# Mutating a nanobody against a carboxypeptidase regulatory-like domain

The target is a carboxypeptidase regulatory-like domain-containing protein from Planctomycetaceae.

Target sequence: METPEKPADTASVSGKVTLNGSPVTSGQVGLYSVDYGTLIQGDLDKKGEFTIADPVAPGDYQVFFIGTKGMPDKYISETSSDYIVTVKDEANQLTIDIKS

Starting nanobody, numbered sequentially along the chain: QVQLQESGGGLVQAGGSLRLSCAASGSGYSFLPMGWYRQAPGKQRELVAHSFGGGGTKYADSVKGRFTISRDNAKNTVYLQMNSLKPEDTAVYYCNALAADRLGNIGPYWGQGTQVTVSS

All structures and binding changes here are computed predictions, unconfirmed by measurement.

## 1. A100I+G107F

The A100I+G107F variant is set against the starting design, and its predicted binding is indistinguishable. In CDR3, position 100 has no lasting target contact as either alanine or isoleucine. G107 grazes the target's L39, and phenylalanine loses that touch in a shifted pose. The added hydrophobic bulk apparently finds no partner, and the starting design stays.

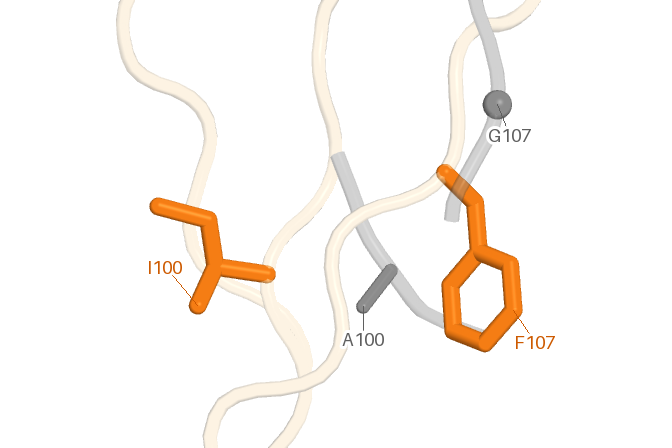
A100I+G107F, with the old binder laid onto the new pose: old side chains are gray and new ones orange, while target residues, otherwise blue, are too distant to draw. In every panel, a dashed line is a polar contact in that particular model; some don't hold up in repeat predictions, and the text doesn't count them.

## 2. L32Q+G53D

In the L32Q+G53D variant, recognition of the target is predicted to be intact but no better. Glutamine in CDR1 gives up L32's faint contact with the target's E78. In CDR2, D53 settles against the target's T79 and hydrogen-bonds to it, while the binder's H50 gains a bond to the target's Y32. Such polar contacts may only repay the cost of displacing water. Neither mutation is kept.

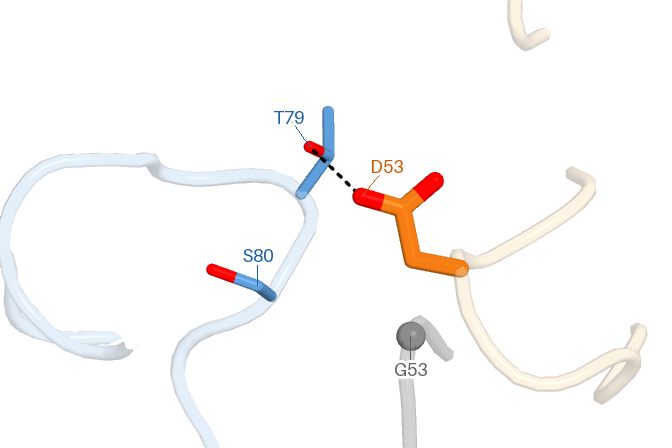
G53D beside the target's T79 and S80.

## 3. L98E+A99S

The modelled interaction of the L98E+A99S variant loses a great deal of strength against the starting design, which is retained. L98 in CDR3 had rested on the target's Y32 and F64, whereas A99 had no stable contact. The variant cannot be placed reliably, so its contacts are unknown. A likely problem is the cost of burying a carboxylate against aromatic rings, though serine could also alter the loop.

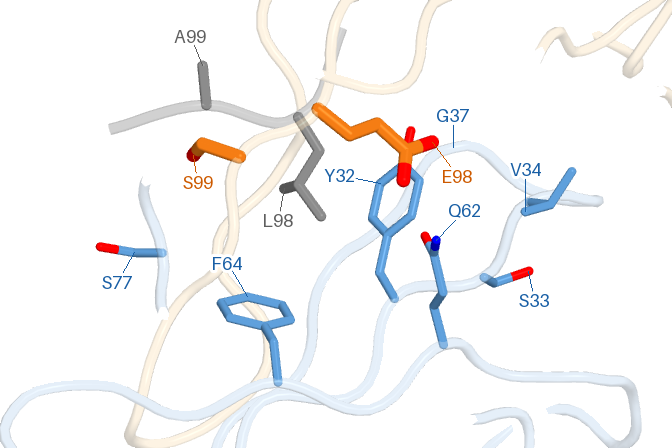
L98E+A99S laid onto the earlier pose, near target residues including Y32 and F64.

## 4. F52L+I106L

Predicted binding after F52L+I106L is stronger. F52 lay against the target's V34, while the smaller leucine only skims V34, Q62, S80 and S81. At 106, leucine keeps the target's L39 and I66 and trades F64 for S77. The framework also engages further, with Y37 and Q44 hydrogen-bonding to the target backbone at G37 and K6, respectively. Better overall seating may explain the gain, and both mutations are carried forward.

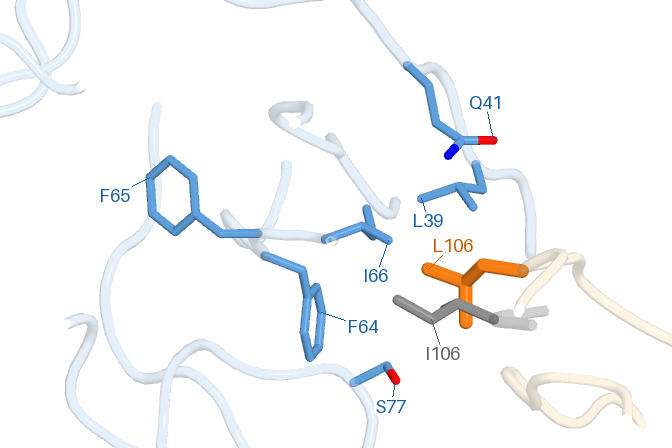
I106L among the target's L39, F64, I66 and S77.

## 5. L52V+L98I

After L52V+L98I, the binder is expected to hold the target more loosely than the best design so far does. Valine loses the light contacts of L52. I98 still meets the target's Y32 and L39 but misses F64, although the binder's P33 gains contact with that same Y32. Both replacements branch close to the backbone and may lack leucine's reach. They are dropped.

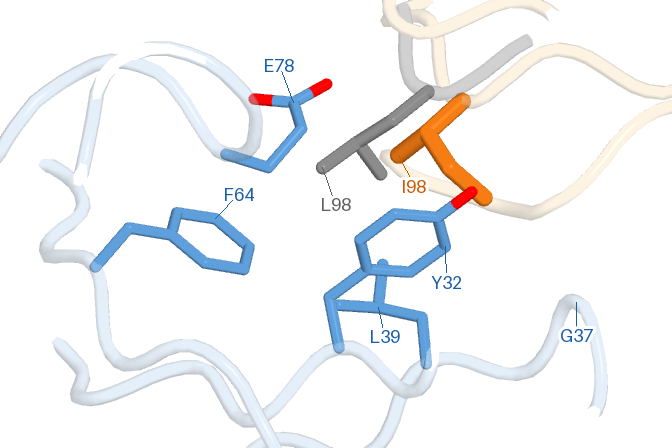
L98I with the target's Y32, L39 and F64.

## 6. G53D+N96S

Following G53D+N96S, the modelled complex shows essentially unchanged binding. D53 turns a glancing contact with the target's S80 into packing and a backbone hydrogen bond. N96 in CDR3 had hydrogen-bonded to the target's Y32 and G37 backbone, whereas the shorter serine merely brushes Y32. Gain and loss may cancel, or both may be small. Neither mutation goes forward.

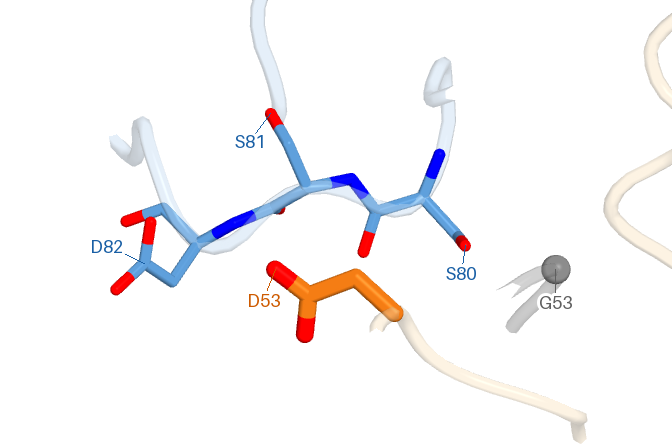
G53D near the target's S80, S81 and D82, with the old binder laid onto the new pose.

## 7. P33D+G54F

Set against the best design so far, P33D+G54F is predicted to bind about equally well. Both positions previously made only marginal contact. Now D33 hydrogen-bonds to the target's S80, and F54 lies on its S81 and D82. However, the framework's Y37 and L47 lose their packing on the target's V34 and D35, respectively. This looks like one foothold traded for another, and the pair is not kept.

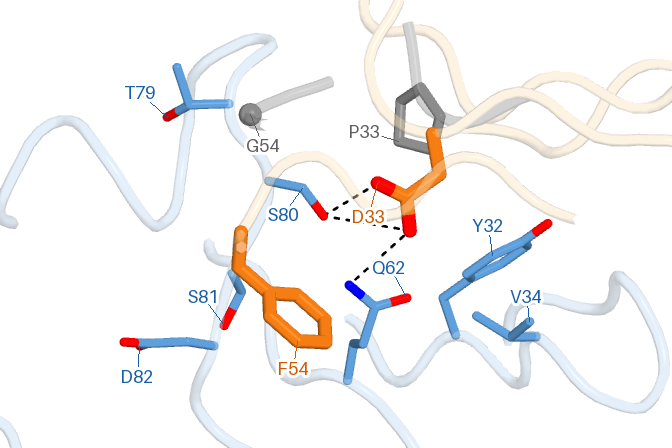
P33D+G54F with target residues including S80, S81 and D82.

## 8. L52P+N96D+G104N

In the L52P+N96D+G104N variant, predicted recognition of the target is far poorer, and all three are discarded. No dependable pose emerges, so we can only infer causes. Proline may distort CDR2 near the target's V34. Aspartate lacks the amide donor that N96 presumably offers the target's G37 backbone. G104, which grazed the target's I66, may need glycine's flexibility.

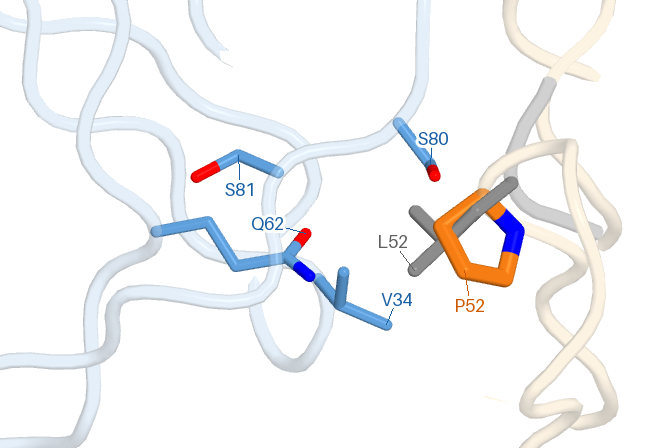
L52P laid onto the earlier pose, beside the target's V34, Q62, S80 and S81.

## 9. N96S+L106I

The computed interaction of N96S+L106I keeps the strength of the best design so far, which stays in place. Serine again gives up the hydrogen bonds of N96, while isoleucine retains the target's L39 and I66 but loses S77. With serine tolerated twice, those bonds look dispensable. The harmless return to isoleucine also cautions against crediting I106L alone for the gain in variant 4.

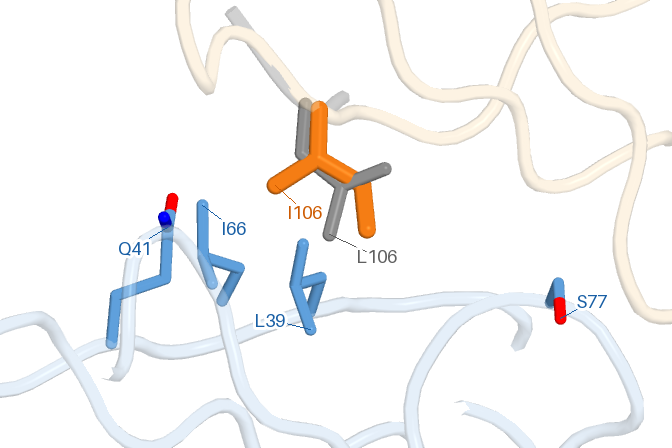
L106I with the target's L39, Q41, I66 and S77.

## 10. S30H+L98V

Binding after S30H+L98V is predicted to be weaker, and the pair is set aside. Histidine loses S30's slight touch on the target's E78. Where L98 spanned the target's Y32, L39 and F64, valine reaches only Y32, and framework packing on the target's V34 and D35 also thins. Poorer coverage of the hydrophobic patch is the likelier cause, though it is not isolated here.

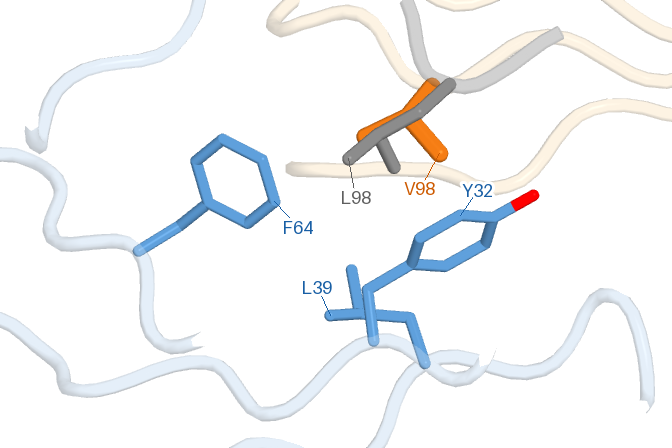
L98V facing the target's Y32, L39 and F64.

## 11. K58H+N96T

After K58H+N96T, the binder is predicted to hold on far more loosely than the best design so far, and no trustworthy pose is found. K58 had formed a salt bridge with the target's D35, which a shorter, mostly neutral histidine would struggle to maintain. Since serine is tolerated at 96, suspicion falls on K58H, but threonine's branched side chain could also fit badly. Neither is retained.

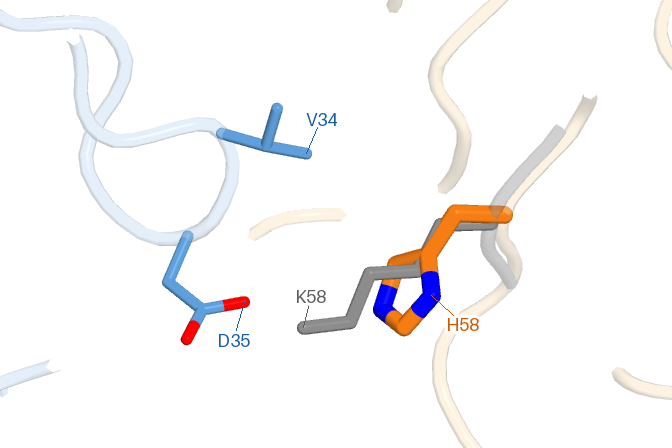
K58H laid onto the earlier pose, next to the target's V34 and D35.

## 12. N96Y+L98W+G107L

Following N96Y+L98W+G107L, the complex shows severely impaired binding in the prediction, and the variant is dropped. The original residues lie around the target's Y32, G37 and L39, and every replacement is larger. There is no reliable pose to inspect, but so much bulk plausibly keeps CDR3 from lying against the target's strands.

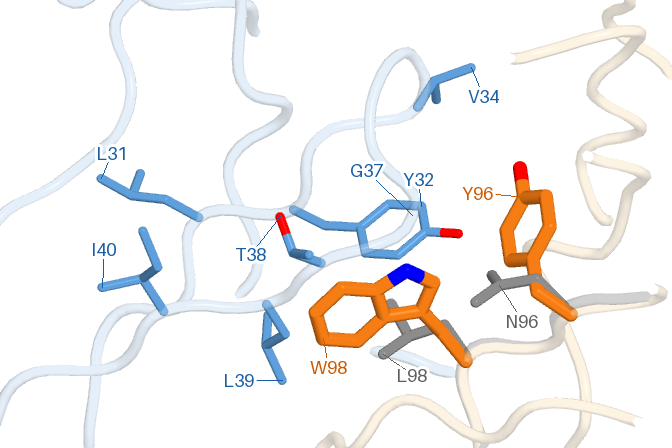
N96Y+L98W laid onto the earlier pose, with target residues including Y32, G37 and L39.

## 13. L98V+L106V

Compared with the best design so far, L98V+L106V has inferior predicted binding and is not kept. This time V98 holds the target's Y32 and F64 but loses L39, and V106 exchanges the target's S77 for Q41. CDR2 gains some contact, but the framework's Y37 loses packing and its bond to the target's G37. Again, a β-branched residue at 98 covers only part of what leucine did, which may contribute.

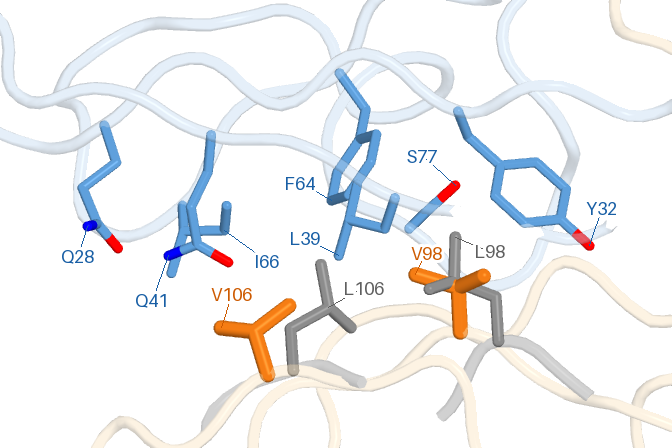
L98V+L106V with target residues including Y32, L39, Q41, F64 and I66.

## 14. S30K+P108A

In the S30K+P108A variant, predicted recognition is better, and both mutations are carried forward. Their own contacts hardly explain it: K30 only skims the target's S77 and E78, and alanine replaces proline's packing on the target's L39 with light touches. Elsewhere, the binder's L32, L52 and N96 gain packing on the target's S77, V34 and G37, respectively. Removing proline may let CDR3 settle, or lysine may be drawn toward the acidic E78.

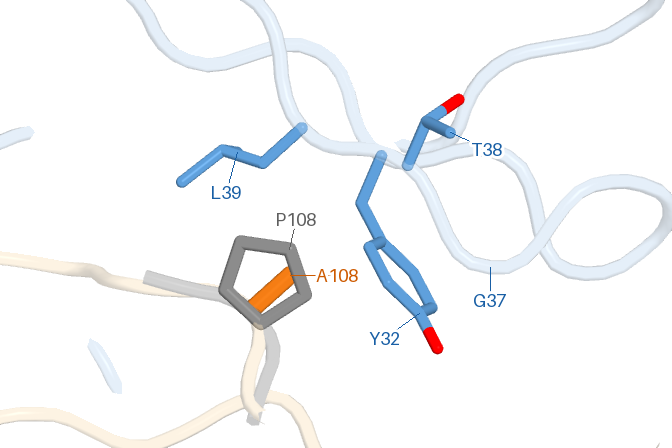
P108A near the target's Y32, G37, T38 and L39.

## 15. G28D+L106F

The interaction made by G28D+L106F is computed to be about as strong as that of the best design so far. Position 28 makes no lasting contact before or after. F106 keeps the contacts leucine has here with the target's F64 and I66, but loses S77. The patch seems to accept a phenyl ring without rewarding it, and neither mutation is adopted.

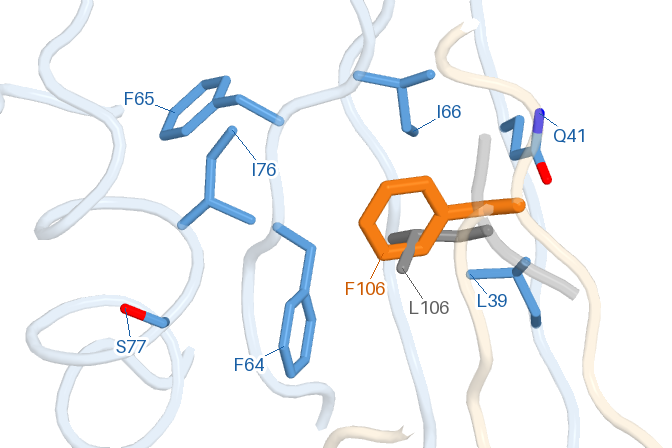
L106F among target residues including F64, I66 and S77.

## 16. Y29S+G54H+A100V

Modelled binding after Y29S+G54H+A100V is stronger, and all three are kept. Position 29 still has no steady partner, and H54 grazes the target's T79 as glycine did. Valine moves position 100 from the target's S77 onto I66, a good hydrophobic match. The binder's L32, H50 and L106 also gain packing on the target's F64, Y32 and L39, respectively. Fuller coverage of this face probably helps, though no single mutation can take the credit.

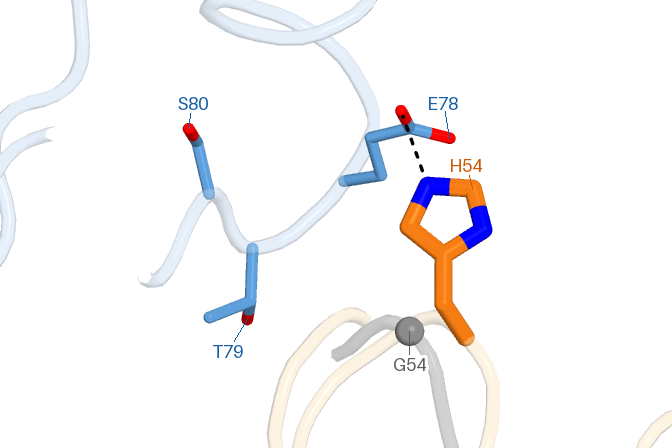
G54H beside the target's E78, T79 and S80.

## 17. N96Y+G104V+L106Y

After N96Y+G104V+L106Y, the binder is expected to grip much more loosely than the best design so far, and the mutations are discarded. Y96 still hydrogen-bonds to the target's Y32, but no longer to its G37 backbone. V104 loses a light touch on the target's I66, and Y106 gives up leucine's contacts with the target's L39, I66 and Q41. CDR1 loses packing too, suggesting that the larger side chains push both loops away.

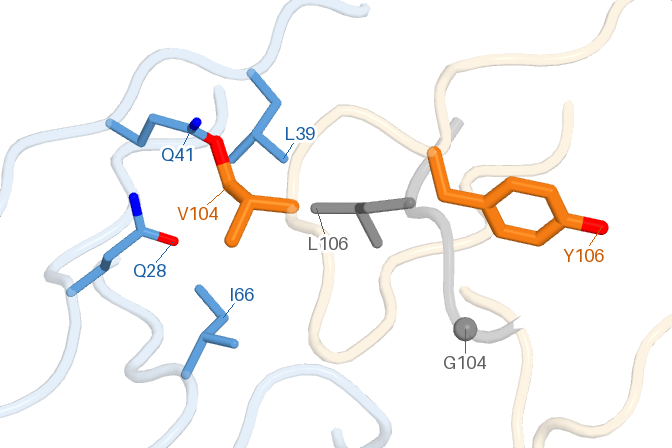
G104V+L106Y near the target's Q28, L39, Q41 and I66, with the old binder laid onto the new pose.

## What this target wants from a binder

The best design overall is variant 16, carrying Y29S+S30K+F52L+G54H+A100V+I106L+P108A. It is predicted to bind far better than the start, with moderate confidence in the modelled interface.

Final sequence: QVQLQESGGGLVQAGGSLRLSCAASGSGSKFLPMGWYRQAPGKQRELVAHSLGHGGTKYADSVKGRFTISRDNAKNTVYLQMNSLKPEDTAVYYCNALAVDRLGNLGAYWGQGTQVTVSS

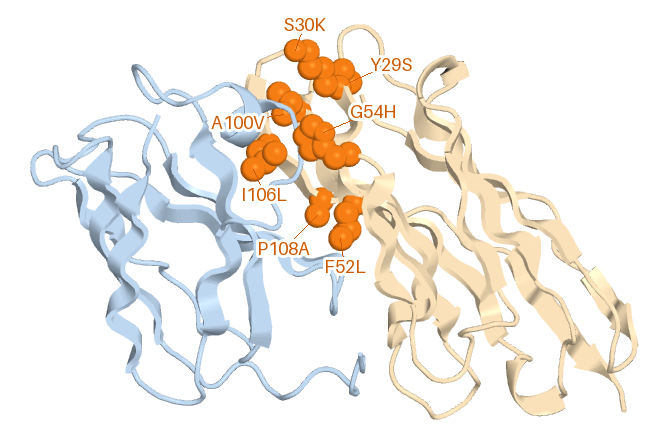
The final complex, with the target pale blue, the binder pale orange and side chains that differ from the start as orange spheres.

The predictions favor medium-sized hydrophobic side chains over the target's strand residues Y32, L39, F64 and I66. The binder's L98 is central, supported by L32, P33, V100 and L106, with isoleucine or phenylalanine also tolerated at 106. Position 96 suits a small polar residue, asparagine or serine. The target's stretch from V34 to G37 is held by the binder's Y37, L47, H50, L52 and W110, while K58 supplies a positive charge for the target's D35.

The predictions disfavor variants with charged, β-branched or oversized residues at 98, several bulky additions to CDR3 that include tyrosine at 96, or the loss of K58, although each was tested only alongside other mutations. Extra hydrogen bonds to the target's T79 and S80 bring no net predicted gain. The favored variants instead keep the hydrophobic center and draw neighboring binder residues into closer contact.